The binder, a nanobody, covers a patch of helix and adjoining loops on the tail terminator of an unclassified Caudoviricetes phage, where small hydrophobic side chains lie among polar and charged ones. All structures and outcomes here are computed, so every effect on binding is a prediction rather than a measurement.

Target sequence: MSRAVVYDAILADGQLGMDDITFDAGNVKVNYDGDQRPNDRMFIVLRWEAPDIDLRGDDSTIRKGGHHLSVWVHMYQEFSTDFTRIDKVIDALDKLLVDIIDRPGSDGRTLVMVEPEGHSRDLRDVTYETFCRSASYKVLSRAT

Starting binder: EVQLVESGGGLVQAGGSLRLSCVASGITFGNNPVAWYRQPPGNERDWVATIVNLAVGYADSVKGRFTVSRDNAKNTLYLQMNSLEPEDTATYYCWDKLYKIWGQGTLVTVSS

Structure prediction before any mutation:
Amino acid sequence: MSRAVVYDAILADGQLGMDDITFDAGNVKVNYDGDQRPNDRMFIVLRWEAPDIDLRGDDSTIRKGGHHLSVWVHMYQEFSTDFTRIDKVIDALDKLLVDIIDRPGSDGRTLVMVEPEGHSRDLRDVTYETFCRSASYKVLSRAT
Amino acid sequence: EVQLVESGGGLVQAGGSLRLSCVASGITFGNNPVAWYRQPPGNERDWVATIVNLAVGYADSVKGRFTVSRDNAKNTLYLQMNSLEPEDTATYYCWDKLYKIWGQGTLVTVSS
Repeated sequence: MSRAVVYDAILADGQLGMDDITFDAGNVKVNYDGDQRPNDRMFIVLRWEAPDIDLRGDDSTIRKGGHHLSVWVHMYQEFSTDFTRIDKVIDALDKLLVDIIDRPGSDGRTLVMVEPEGHSRDLRDVTYETFCRSASYKVLSRAT
Repeated sequence: EVQLVESGGGLVQAGGSLRLSCVASGITFGNNPVAWYRQPPGNERDWVATIVNLAVGYADSVKGRFTVSRDNAKNTLYLQMNSLEPEDTATYYCWDKLYKIWGQGTLVTVSS
């Protein structure tokens, strides 16, 4: 599972934020389902889905297959109603994740493939009181 | 006492190289997200480079010329700066993102 490569790359990209918003461990979460929204005016949630064992094979079989990743970009609704900031982060994520293929992660895995699967429409999360959009990816990794 | 201490700044000719160091005491860098920032004279502090575990990120203006690295045995963050330009003149700061601690800064002056 290639979670560390993606998470660390987001934290290492100091240009992903805007308007003095930066992304760090406080506002970039993995599979977050806490009762309180993460701090700051924007936050990112990485949601890793269960592996698809029938995703594809090479010469024999892919025993683990790929993973589906959705990256959710949230913005506090009281901060702004304009999705421009969300849209910029979403577009930057598409570029960032392609750039990290073949880079080793601290979890002993290397990304082999990142295939974009599209963006959600403009959404509202009533629990966190945020506007949000997601970008989805099919991700394959190998042991480093 | 917790502190970050930068060193290695100085005067250098355009096209030259410098290596900056940031030594942490009172904390261990470990795998913390740590970064270099710079403040040109009369300007805001700008992000330069970050290292998080094995991942590195660079500002577009320095990509290909600067290399960030970390030696955990020495509790030290490095910034190797090559092909320096006058626009690289700034005070360079080390920052630990986990503990939210800045160093004192080290001045780099690049003359034309």

At the outset, the binder's CDR2 lies against target Asp8, Leu11 and Ala12 on the helix and reaches target Pro104 and Ser106. Framework Trp47 and Asp60 meet the target loop from Asp13 to Gln15. Each round mutates the parent, the best design so far. Residues belong to the binder unless marked as the target's.

Round 1 pairs V52I with G57Y in CDR2 and ranks far worse than the parent. Val52 originally rests on target Asp8, Leu11 and Ala12, while Gly57 grazes that same alanine. The variant cannot be placed reliably on the target. Added bulk may crowd the helix, though either mutation could be responsible.

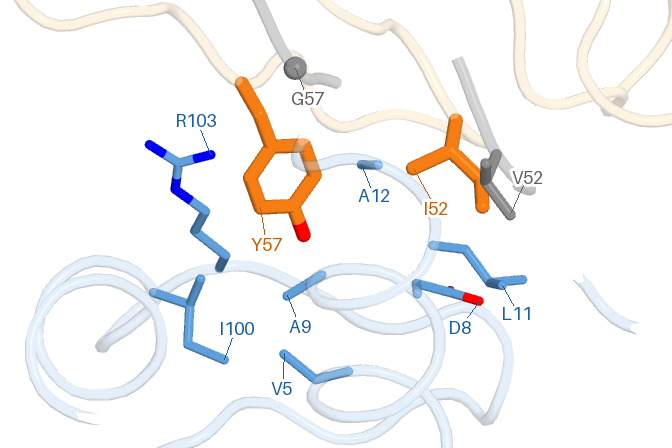
V52I and G57Y near target Asp8, Leu11 and Ala12, with old side chains gray, new ones orange and target residues blue. Throughout, dashed lines are the polar contacts of just the one model drawn; the description keeps to bonds found in a majority of the models.

Round 2, A59H in CDR2 with K97Q in CDR3, is predicted to boost binding. Ala59 hardly reaches target Gln15, whereas the larger His59 lies against it. Position 97 trades a hydrogen bond to the backbone of target Leu11 for contact with target Asp24. Either new contact may account for the gain, and both mutations carry forward.

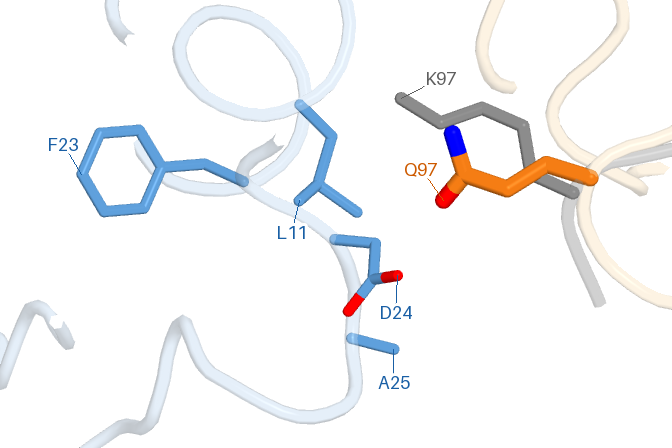
K97Q beside target Leu11, Phe23, Asp24 and Ala25.

In round 3, the CDR2 mutations N53G and V56P rank far worse. The parent's Asn53 hydrogen-bonds to target Asp8 and contacts target Ser106, and Val56 skims target Ala12 and Arg103. No dependable binding geometry emerges. Losing a hydrogen bond while altering backbone flexibility may unsettle this version of the loop, and the parent stays.

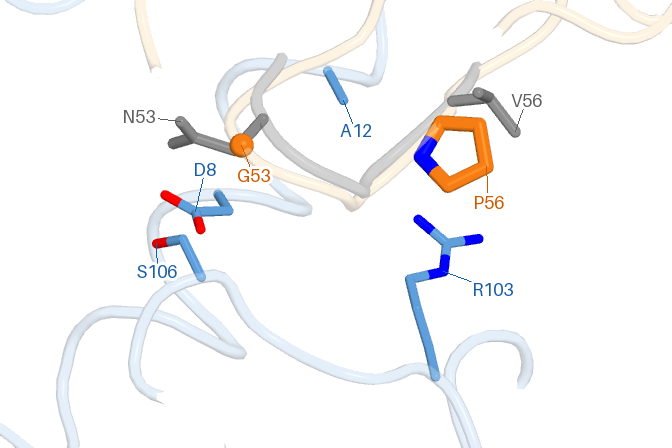
N53G and V56P with target Asp8, Ala12, Arg103 and Ser106.

Round 4 combines N53G with A55I and ranks better. Gly53 gives up the hydrogen bond and only brushes target Asp8 and Ser106. Where Ala55 meets just target Asp8, however, Ile55 also reaches target Val5, Ala9, Ile100 and Arg103. Filling this partly hydrophobic site plausibly outweighs both the lost bond and a new like-charge approach between Lys63 and target Lys95. This variant becomes the parent.

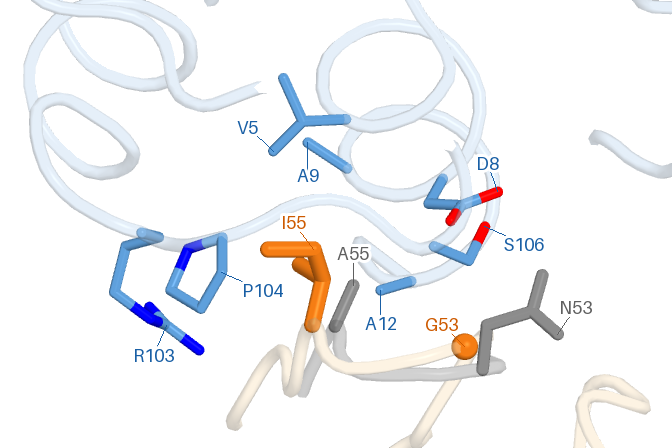
A55I and N53G among target Val5, Asp8, Ala9, Arg103 and Ser106.

V52A and V56P, in round 5, are predicted to boost binding. Ala52 keeps valine's contacts with target Asp8, Leu11 and Ala12, and Pro56 stays at the fringe of target Ala12 and Arg103. Elsewhere, Pro33 in CDR1 gains contact with target Leu11, and Lys63 is no longer close to target Lys95, suggesting a small change in seating. Both mutations are kept. The parent now holds the pair rejected in round 3, so its effect appears to depend on the neighboring residues.

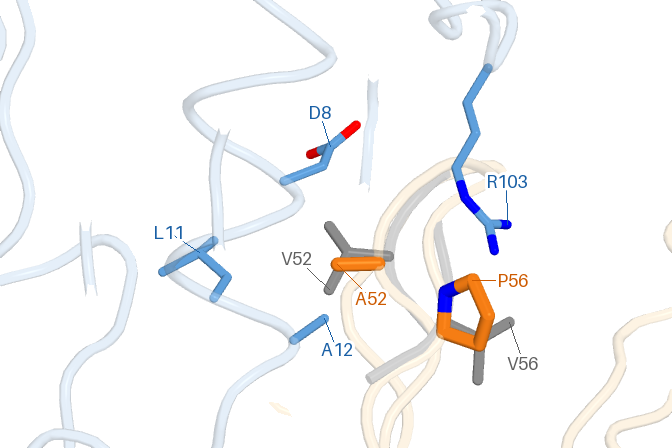
V52A and V56P alongside target Asp8, Leu11, Ala12 and Arg103.

Round 6 introduces G57F and Q97F, which rank far worse. The light touch of Gly57 on target Ala12 and the contact of Gln97 with target Asp24 give way to an uncertain complex. A ring may not fit at position 57, and phenylalanine is a poor partner for aspartate, but the effects cannot be separated.

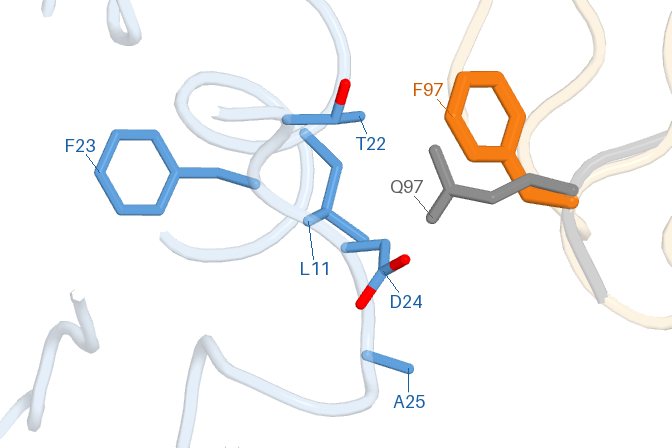
Q97F, overlaid on the parent's pose, near target Leu11, Phe23 and Asp24.

Round 7, N31S in CDR1 with H59M, is predicted to diminish binding. Asn31 grazes target Ser106, while Ser31 has no lasting contact. Met59 barely reaches target Gln15, which the histidine ring may cover better. Leu54 also loses target Pro104, and Ile55 loses target Ile100. Neither mutation is kept.

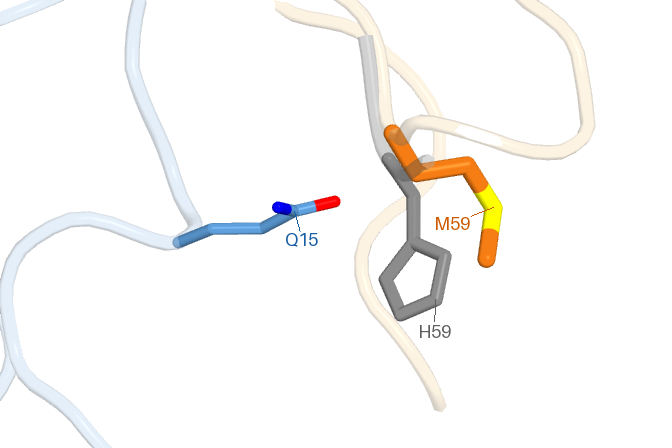
H59M next to target Gln15.

With P33V and I55F, round 8 ranks far worse. Val33 still meets target Leu11, and Phe55 touches the same target residues as isoleucine, but Leu54 comes away from target Pro104. The aromatic ring may displace its neighbor, or removing proline may reshape CDR1. The contacts alone hardly explain so large a drop.

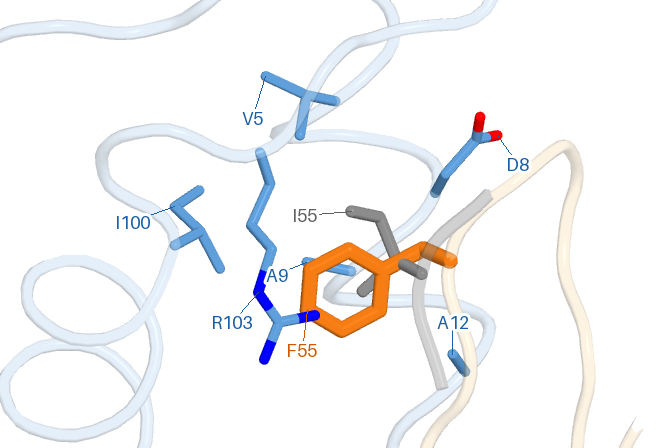
I55F among target Val5, Asp8, Ala9, Ile100 and Arg103.

In round 9, L54I and P56A are predicted to diminish binding sharply. Ile54 retains contact with target Pro104, and Ala56 is as peripheral as proline. The losses lie nearby: Ala52 leaves target Leu11, and Ile55 leaves target Ile100. Different branching or a less constrained backbone may shift CDR2.

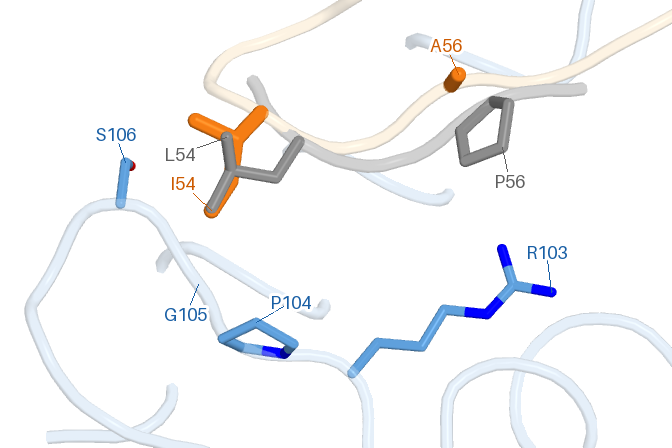
L54I and P56A by the target loop from Arg103 to Ser106.

Round 10 makes A52G and G57V and ranks far worse, with no trustworthy placement of the binder. Gly52 removes the methyl group facing target Asp8, Leu11 and Ala12, while Val57 adds a branched side chain near target Ala12. Lost packing, crowding or both could be at work.

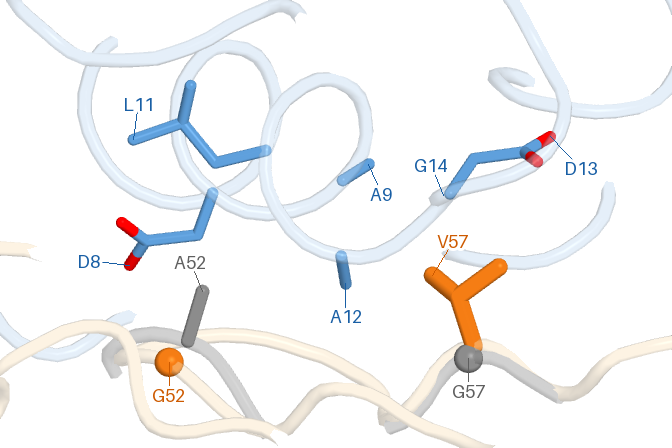
A52G and G57V, superimposed on the parent's pose, with target Asp8, Leu11 and Ala12.

G53N and L54N rank worse in round 11. Asn53 turns a glancing contact with target Asp8 back into a hydrogen bond, and Asn54 replaces leucine's packing on target Pro104 with a hydrogen bond to its backbone. Ile55 again loses target Ile100. The new bonds, which must compete with water, apparently do not repay the lost hydrophobic contact.

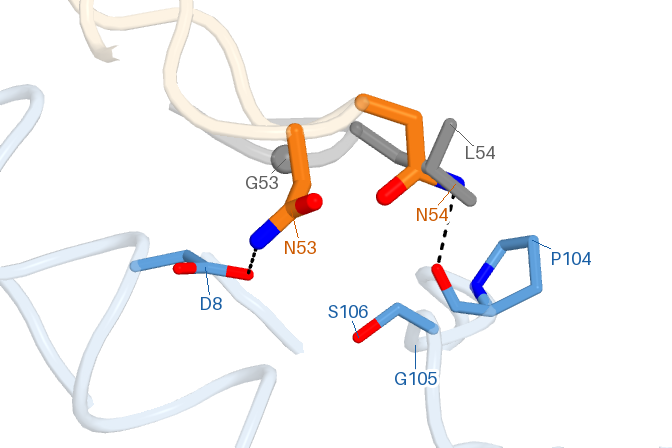
L54N and G53N near target Asp8, Pro104 and Ser106.

Round 12, T50V with G57S in CDR2, is predicted to diminish binding greatly. In the parent, Thr50 rests on target Ala12 and Gly57 just touches it; the variant's position is unresolved. Even serine may be too large here, or threonine's hydroxyl may matter, since valine is similar in size.

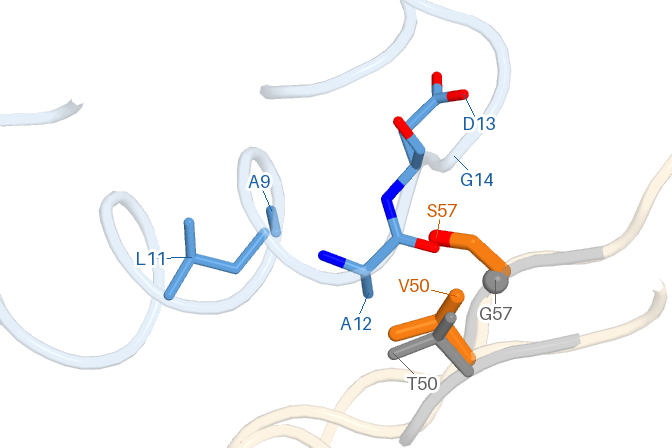
T50V and G57S, laid onto the parent's pose, beside target Ala12, Asp13 and Gly14.

Round 13 brings A52D and L54Y and ranks far worse. The model settles on no convincing complex. Ala52 sits against target Asp8, Leu11 and Ala12, so aspartate would probably bury a charge beside another acid. Tyrosine may also fit target Pro104 less well than leucine does.

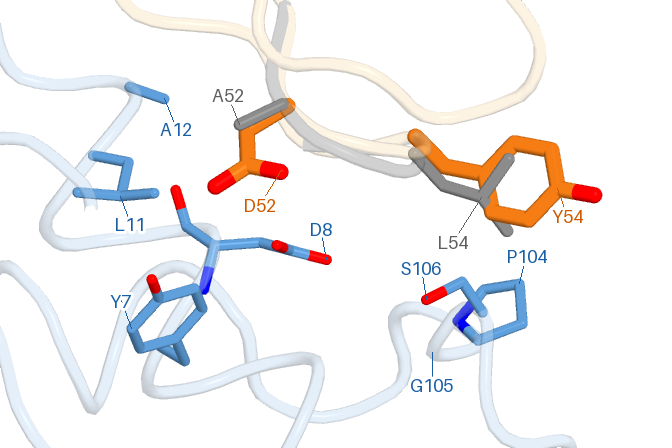
A52D and L54Y, placed on the parent's pose, with target Asp8, Leu11 and Pro104.

For round 14, G53L and L54M are predicted to diminish binding substantially. The parent's Gly53 skims target Asp8 and its Leu54 leans on target Pro104, but the variant's contacts are too uncertain to read. Leucine may be awkward beside the acid, and flexible methionine may cover the proline less well.

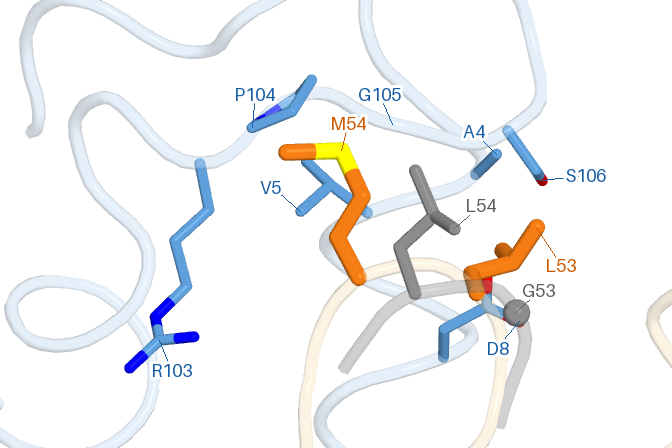
L54M and G53L, overlaid on the parent's pose, near target Asp8, Pro104 and Ser106.

Round 15 joins G57Y to Y58F in CDR2 and ranks far worse. Gly57 and Tyr58 only brush target Ala12 and Gln15, respectively, yet the variant finds no reliable orientation. Y58F removes just a hydroxyl, so bulk at position 57 is the likelier cause, consistent with the other replacements there.

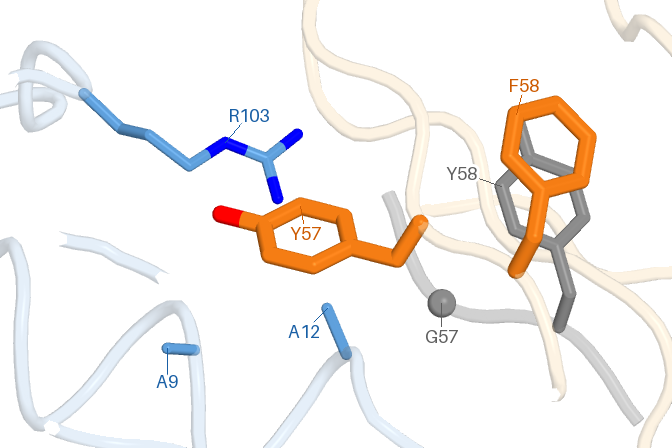
G57Y and Y58F with target Ala9, Ala12 and Arg103.

The best design is the parent from round 5, carrying V52A, N53G, A55I, V56P, A59H and K97Q. It ranks far better than the start, and its confidently modeled interface includes a salt bridge from CDR3 Lys100 to target Asp24.

Final binder: EVQLVESGGGLVQAGGSLRLSCVASGITFGNNPVAWYRQPPGNERDWVATIAGLIPGYHDSVKGRFTVSRDNAKNTLYLQMNSLEPEDTATYYCWDQLYKIWGQGTLVTVSS

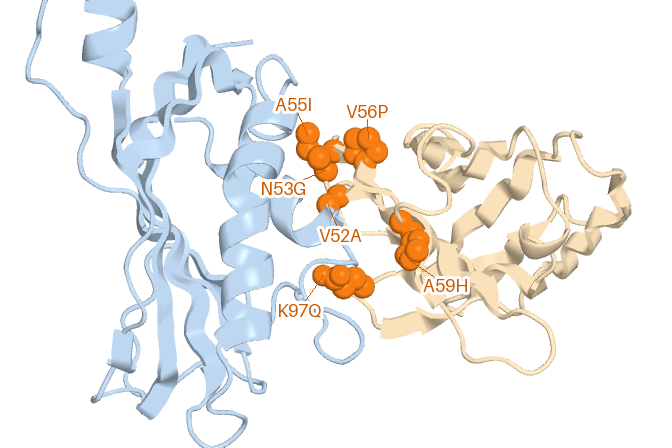
The whole final complex, with the target pale blue, the binder pale orange and side chains that differ from the start as orange spheres.

For this target, the predictions favor a close-fitting CDR2: compact Thr50 and Ala52 against the helix, aliphatic Ile55 reaching target Val5, Ala9 and Ile100, and Leu54 on target Pro104. Gly53 and Pro56 suit the loop when Ala52 and Ile55 accompany them. Around this core, Pro33 meets target Leu11; Trp47, His59 and Asp60 engage the loop at target Gln15; and polar Gln97 and positive Lys100 face target Asp24.

Because mutations come in pairs, individual preferences remain inferences. The most consistent is to keep Gly57, as every variant replacing it ranks far worse. The predictions also argue against bulk or negative charge at position 52, aromatic rings at 54 and 55, and trading hydrophobic contact at 54 for hydrogen bonds.